Variants of a minibinder against tellurite resistance protein TerB

The target was tellurite resistance protein TerB from Rhodocyclales.

Target sequence: MRSYPTNSPAAIARLIAMAMLADGRLDNREIDWINHHDTAAMVGVDRETLIQVLLDCCRDVITEAEQERVFLLEEARLARLADDITDRALQKVALSAMLIIAKADGTVSEGEEPLLRYLMQRWGLTLDDLAAA

Starting binder sequence: SPYKMTKNSTGKDVYEILKKEYPKAQEPLYKLAGLFWIALKKKGGSDEELQELFEYFAEKIEKEQNQ

This is the structural model for those sequences.
């Protein structure tokens, strides 16, 4: 997995990309999120950066798959994704964006729930913290 | 698989074709291919680049399925 500066727009964008990959099916909600003008503004990432990071993330994961089965939610990966975002306000924005993607139909998918739970636990954030943001 | 994809093909088409052709691979790989297709199309990838992407993913997914 490539390196990004801590609290950078790219680090946040990669976290969003990993949330999309964690869901078991490709559906219209994720396609619509990529197409929405407001998604980049929400996380402070321009659309071109979001798309490029998504490309790079997909390339990195498929390169890993050449050697072994892909485990998107393995501990070492999750810890690195979490530790790349240390600013409390950015952590809240990232989780809020992920919840908007995950809850487009009113439910959090089984693939996305473990990622969201891990990040909330590691960052020490609750749903009340996100509602106050 | 020797499928010919076009700019009119969608990331969902890529997902569904790869899953149909290589049903024993891991589900996240089909989704990854579909998302990569969407992202490359958004960056203005040519039909040739999109076809090369599809063939690259098909090769890797087939290899993973056979492990």
């Amino acid at each position: 997995m490539r390196s990004y500066p801590t609290n950078s727009p790219a680090a946040i964008a990669r976290l969003i990309a990993m949330a999309m990959l964690a869901d078991g099916r490709l559906d219209n909600r994720e396609i619509d999120w990529i197409n929405h003008h407001d998604t980049a503004a929400m996380v402070g990432v321009d659309r071109e950066t979001l798309i490029q990071v998504l490309l790079d993330c997909c390339r990195d994961v498929i390169t890993e798959a050449e050697q072994e089965r892909v485990f998107l939610l393995e501990e070492a990966r999750l810890a690195r994704l979490a530790d790349d975002i240390t600013d409390r306000a950015l952590q809240k924005v990232a989780l809020s964006a992920m919840l908007i993607i995950a809850k487009a139909d009113g439910t959090v998918s089984e693939g996305e729930e473990p990622l969201l739970r891990y990040l909330m636990q590691r960052w020490g954030l609750t749903l009340d913290d996100l509602a106050a943001a | 698989s020797p499928y010919k994809m076009t700019k009119n093909s969608t990331g969902k088409d890529v997902y569904e074709i790869l899953k149909k052709e290589y049903p024993k691979a891991q589900e996240p790989l089909y989704k990854l291919a579909g998302l990569f297709w969407i992202a490359l199309k958004k960056k203005g990838g040519s039909d040739e680049e999109l076809q090369e992407l599809f063939e690259y993913f098909a090769e890797k997914i087939e290899k993973e399925q056979n492990q």

All structures and binding outcomes described here were predicted by computation, and none was measured in an assay.

Variant 1. F36I+K43R was assessed, and the binder was predicted to underperform the starting design, which was retained. In the binder's second helix, F36 had rested against target L55, C58 and R59, while K43 had contacted target I51 and L55 and hydrogen-bonded to Q52. The variant could not be placed reliably on the target, so its contacts were unknown and neither swap could be singled out.

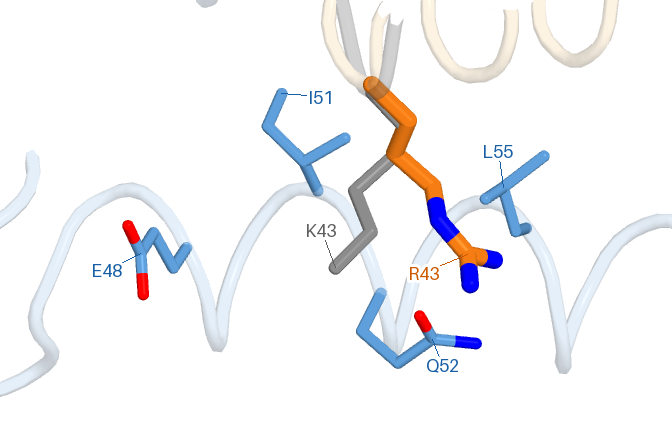
K43R, overlaid on the earlier design's pose near target E48, I51, Q52 and L55, with the old side chain gray, the new one orange and target residues blue. Here and below, any dashes link polar atoms that lie close in one sampled model; the text counts only contacts that most of the models share.

Variant 2. The predicted affinity of Q26I+E64D came out far behind that of the starting design, still the best design so far. Binder loop residue Q26 had lain against target R69, which E64 in the binder's third helix had only grazed. No dependable binding mode emerged. Isoleucine may have suited this charged surface less well than polar glutamine, although the swaps were not tested separately.

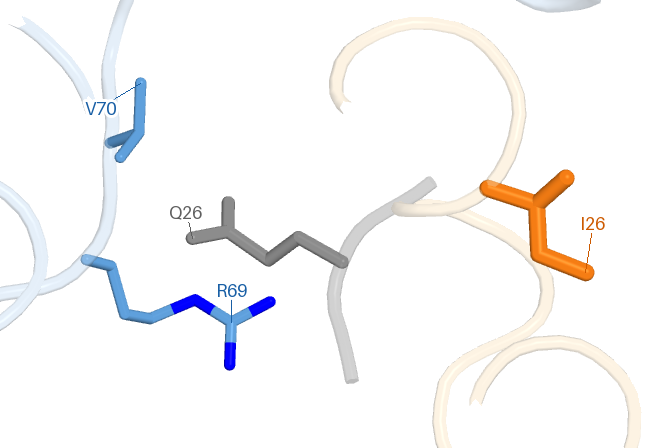
Q26I, overlaid on the earlier design's pose, with target R69 and V70.

Variant 3. With L40V+K60E, the binder's modelled hold on the target was looser, and the starting design stood. Binder L40, in the second helix, had scarcely reached target L55, whereas K60, in the third, had contacted target I62 and formed a salt bridge with E66. The variant's placement was uncertain, but replacing that attraction with repulsion between glutamates was a plausible cause.

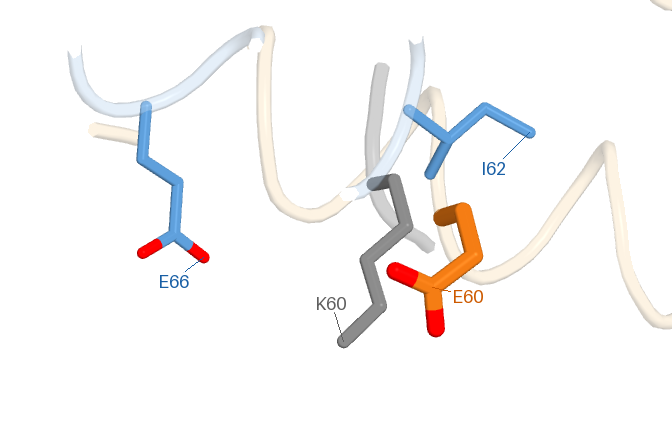
K60E with target I62 and E66.

Variant 4. Relative to the starting design, L32A greatly strengthened the predicted association and was carried forward. In the binder's second helix, leucine had contacted target L21, C58 and V61; alanine kept C58 and V61. Binder L29 newly met target I62 and A65, and binder Q26 reached target V70, although binder Y56 lost its hydrogen bond to target E66. The smaller side chain may have let its neighbours settle against the target in this background.

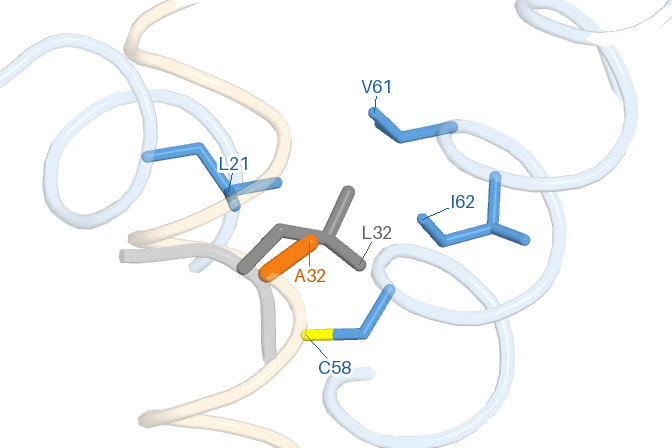
L32A with target L21, C58, V61 and I62.

Variant 5. On assessment, K42E+E64A was predicted to outperform the best design so far, and both swaps were kept. Binder K42, in the second helix, had hydrogen-bonded to target N35 but sat near the positive R47. Glutamate instead made a salt bridge and a backbone hydrogen bond with R47 and touched target I51. Binder A64 gave up the salt bridge that E64 had by then formed with target R69, and binder K31 lost hydrogen bonds to the target backbone. Better charge pairing may have helped, but its contribution was not isolated.

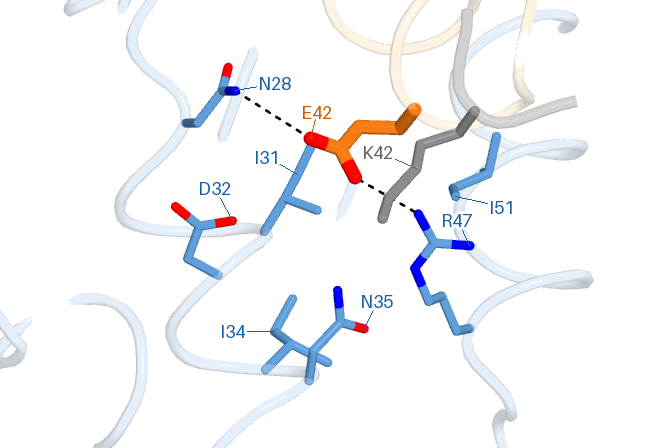
K42E with nearby target residues, including N35, R47 and I51.

Variant 6. The computed affinity of F36A+Q67N came out ahead, making this variant the best design so far. Binder A36 kept contact with target C58 but no longer reached L55 or R59. At the binder's C terminus, N67 hydrogen-bonded to the backbone of target A65 and E66, where glutamine had engaged only E66. Binder K31 also regained its hydrogen bond to the backbone of target M20. Reduced bulk, the shorter amide or both could have accounted for the gain.

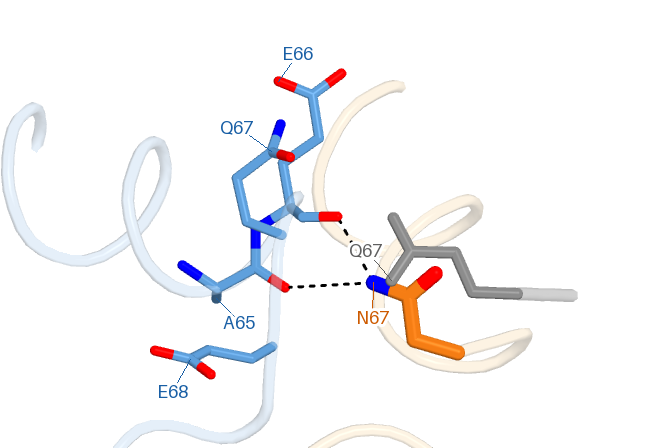
Q67N with target A65, E66, Q67 and E68.

Variant 7. A32I+E42W left the modelled hold neither tighter nor looser, and was not adopted. Binder I32 reached target L21 and V61 as well as C58. Binder W42 lost the salt bridge with target R47 but lay against I31, N35 and I51. Added packing may have offset the lost charge pair. The result also showed that a larger residue could be accommodated at binder position 32 in this setting.

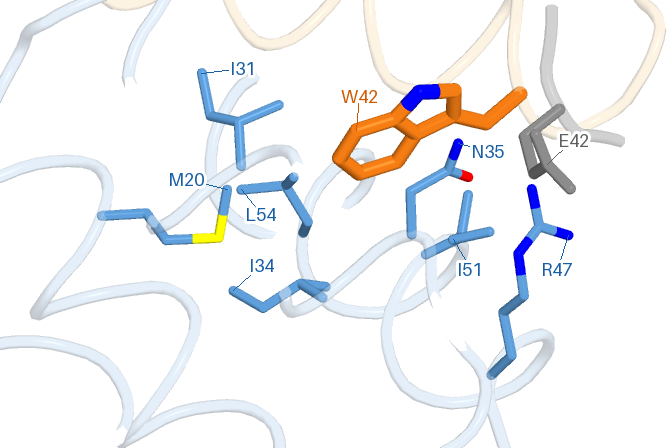
E42W with surrounding target residues, including I31, N35, R47 and I51.

Variant 8. Relative to the best design so far, A36G+Y56A did not appreciably alter the predicted association and was set aside. Binder G36 only brushed target L55 and C58, while binder L40 and K43 gained contact with L55. In the binder's third helix, Y56 had only skimmed target I62 and T63, and alanine made no lasting contact. Neither trimmed side chain appeared essential.

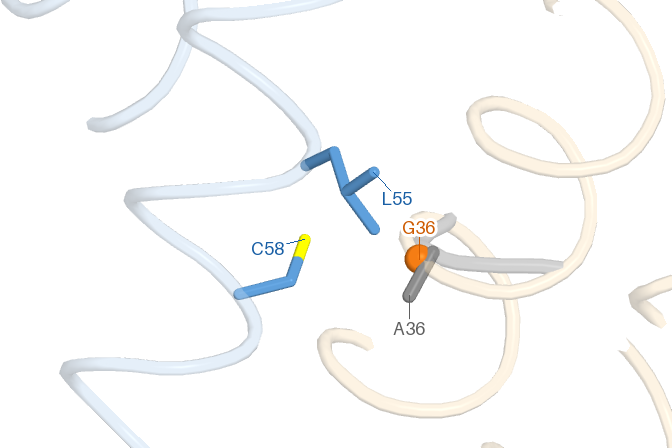
A36G with target L55 and C58.

Variant 9. Y15R+K31R was assessed and predicted to perform like the best design so far, which was retained. In the binder's first helix, Y15 had leaned on target R25 and L26; arginine merely grazed D27. In the second helix, binder K31 had formed salt bridges with target D23 and E30. R31 lost these and hydrogen-bonded to the backbone of target L21 and D23 instead of M20 and D23. The contacts did not explain why the losses cost so little.

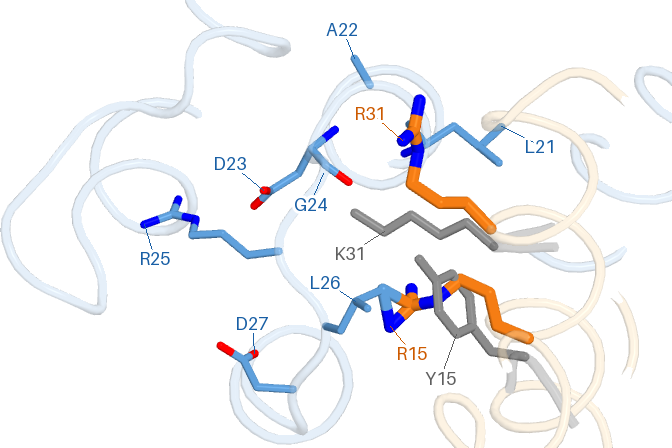
Y15R+K31R with the target stretch from L21 to D27.

Variant 10. Set against the best design so far, the predicted affinity of E42L+K60I came out even, and neither swap was kept. Binder L42 retained contact with target I51, and binder I60 lay against target I62, A65 and E66, but the salt bridges to target R47 and E66 were gone. Nonpolar packing could apparently stand in for charge pairing at these positions.

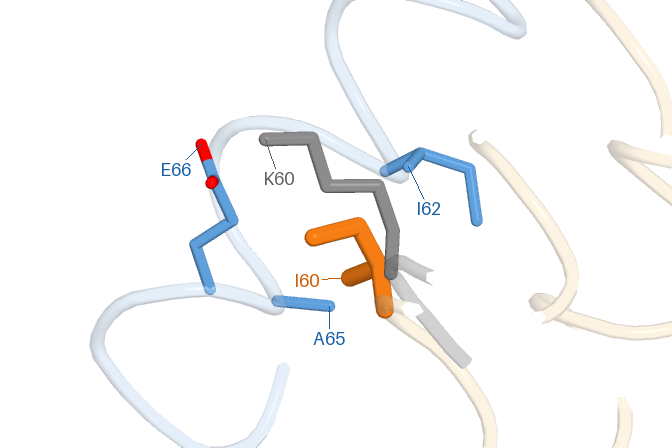
K60I with target I62, A65 and E66.

Variant 11. Y56R had no clear effect on the binder's modelled hold and was not carried forward. The tyrosine had made only glancing contact with target I62 and T63, and arginine found no stable partner. Together with the earlier alanine swap, this suggested that binder position 56 now contributed little.

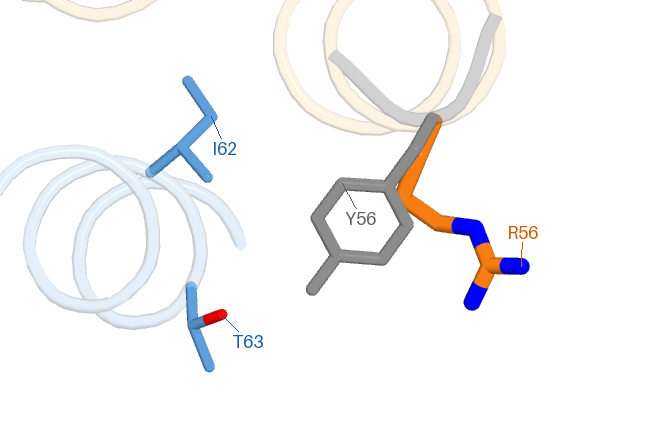
Y56R with target I62 and T63.

Variant 12. Relative to the best design so far, Y15R+N67Q left the predicted association much the same and was not adopted. Binder R15 touched target L26 and formed a salt bridge with E30. Binder Q67 kept the hydrogen bond to the backbone of target E66 but lost that to A65. Either the A65 bond mattered little or the new salt bridge compensated for it.

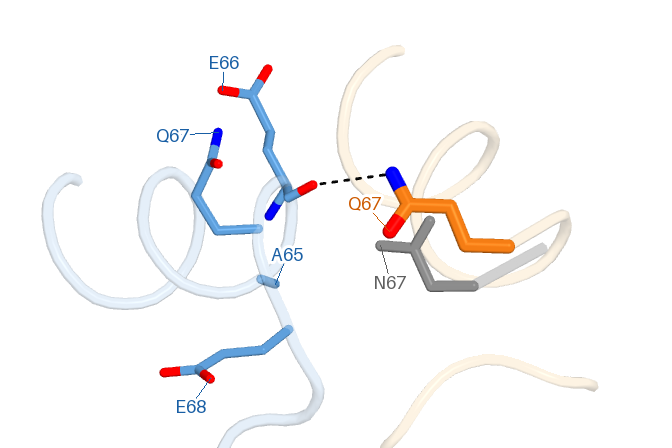
N67Q with target A65, E66, Q67 and E68.

Variant 13. When L35Y+K60R was assessed, its computed binding matched that of the best design so far, which stayed in place. In the binder's second helix, Y35 preserved leucine's contacts with target M20, L21, L26 and L54 and added a hydrogen bond to E30. Binder R60, like lysine, contacted target I62 and paired with E66. Conservation of the hydrophobic contacts and the positive charge probably explained the tolerance.

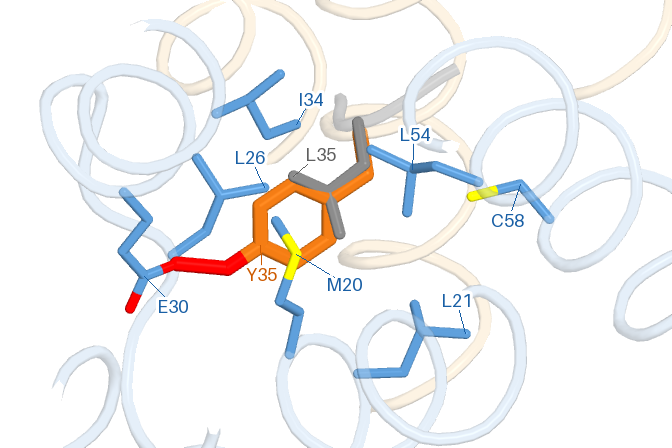
L35Y with nearby target residues, including M20, L21, L26, E30 and L54.

Variant 14. The expected affinity of G34S+F57Y came out level with the best design so far, and the swaps were dropped. Binder G34, in the second helix, had hardly reached target L26, and serine made no persistent contact. In the third helix, binder F57 had rested on target C58, R59 and I62. Tyrosine kept C58 and I62 and hydrogen-bonded to the R59 backbone, suggesting that either aromatic ring could serve.

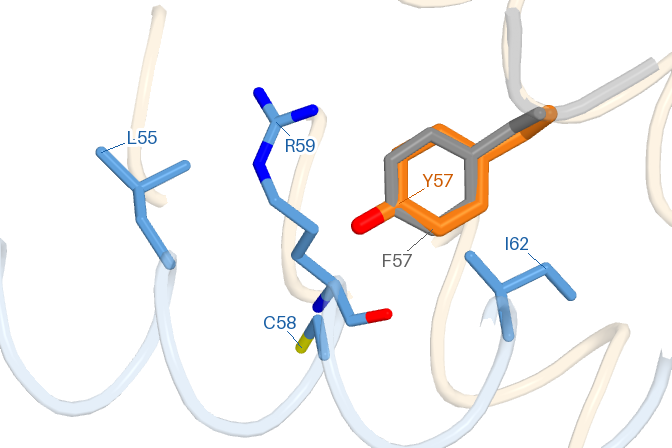
F57Y with target L55, C58, R59 and I62.

Variant 15. With K63Y, the modelled hold was neither tighter nor looser, and lysine was retained. Binder K63, in the third helix, had formed a salt bridge with target E66, which tyrosine only brushed. That bridge seemed dispensable, perhaps because binder K60 also paired with E66.

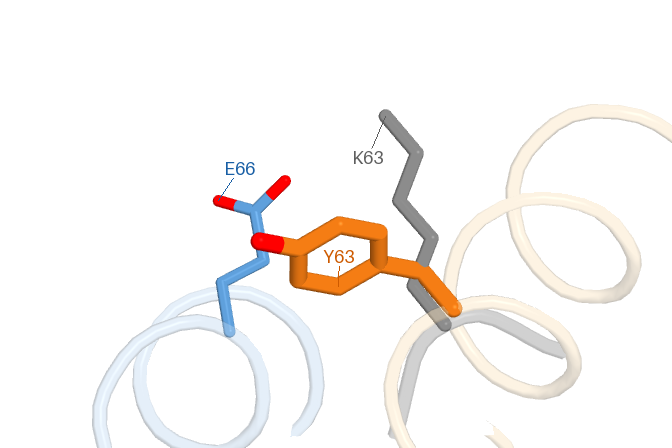
K63Y with target E66.

Variant 16. Compared with the best design so far, E16W did not noticeably change the predicted association and was not kept. Binder E16, in the first helix, had only grazed target R25, and tryptophan made no consistent contact, so its large ring probably went unused. New contacts from binder K12 to target D27 and N28 brought no evident benefit.

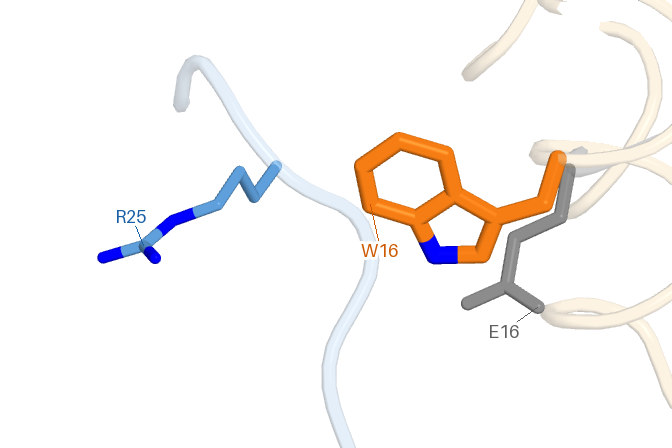
E16W with target R25.

Variant 17. P28V was assessed and predicted to bind like the best design so far, so proline stayed. Near the start of the binder's second helix, valine kept proline's contact with target L72 and added V70. Either compact nonpolar side chain appeared to suit this hydrophobic part of the target loop.

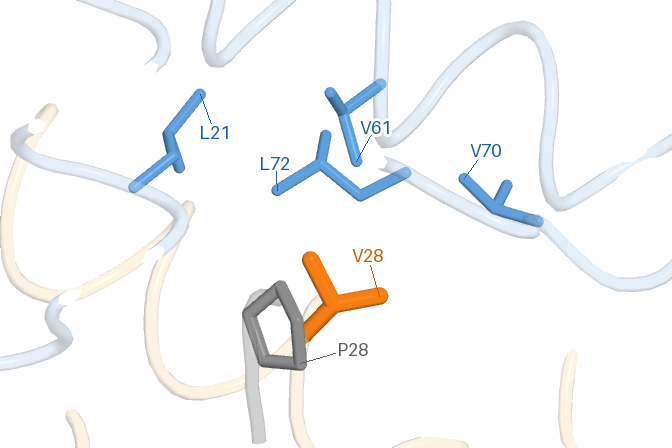
P28V with target L21, V61, V70 and L72.

Variant 18. The computed affinity of Y15R alone came out even with the best design so far, and the swap was not adopted. Binder R15 kept contact with target L26 but not R25. Arginine's aliphatic stem may have replaced the ring adequately, and its differing partners across variants suggested a permissive position.

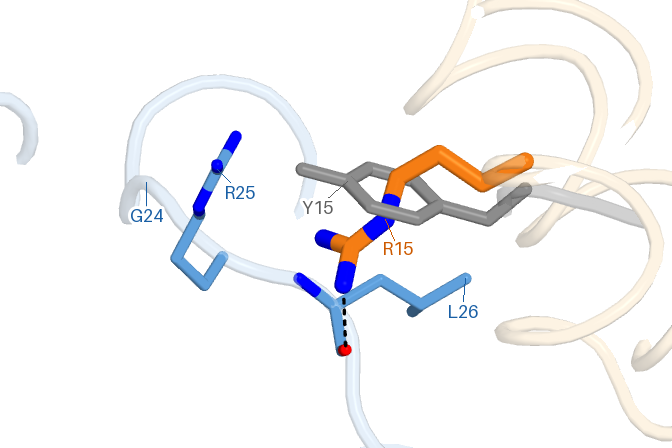
Y15R with target G24, R25 and L26.

The best design overall was variant 6, which carried L32A+F36A+K42E+E64A+Q67N. It was predicted to bind far better than the starting design, and its interface was modelled with confidence.

Final binder sequence: SPYKMTKNSTGKDVYEILKKEYPKAQEPLYKAAGLAWIALKEKGGSDEELQELFEYFAEKIEKAQNN

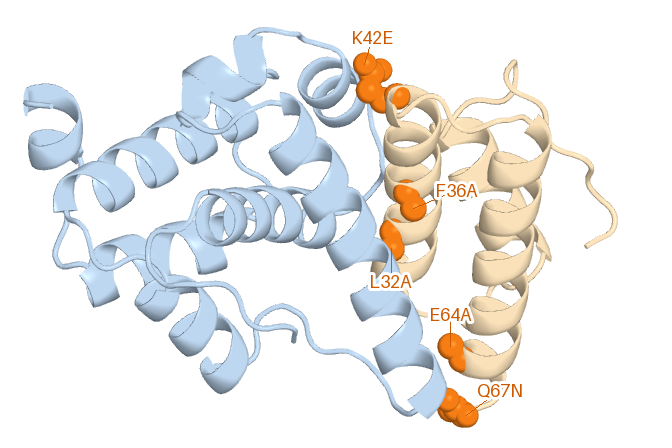
The whole final complex, with the target pale blue, the binder pale orange and the side chains that differ from the start shown as orange spheres.

The predictions favored a binder whose second helix laid nonpolar side chains along the target's hydrophobic surface. Binder position 35 covered target M20, L21, L26 and L54 with either leucine or tyrosine, and position 28 met target L72 with proline or valine. Alanine suited binder positions 32 and 36, opposite target C58. Only L32A had an isolated benefit, and the later tolerance of isoleucine argued against a strict size limit. From the binder's third helix, an aromatic residue at 57 covered target C58 and I62.

Around this core, the predictions favored compatible charges without depending on any one salt bridge. Binder position 42, near target R47, accepted glutamate, leucine or tryptophan, and position 60, near target E66, accepted lysine, arginine or isoleucine. Lysine or arginine at binder position 31 engaged the target backbone around D23, while amide side chains at binder positions 26 and 67 engaged it between A65 and V70. Swaps at binder positions 15, 16, 34, 56 and 63 offered no predicted gain. The models argued against leucine at binder position 32 in the starting background and, by inference from paired swaps, against like charges facing target R47 or E66. They also disfavored F36I+K43R and, most strongly, Q26I+E64D.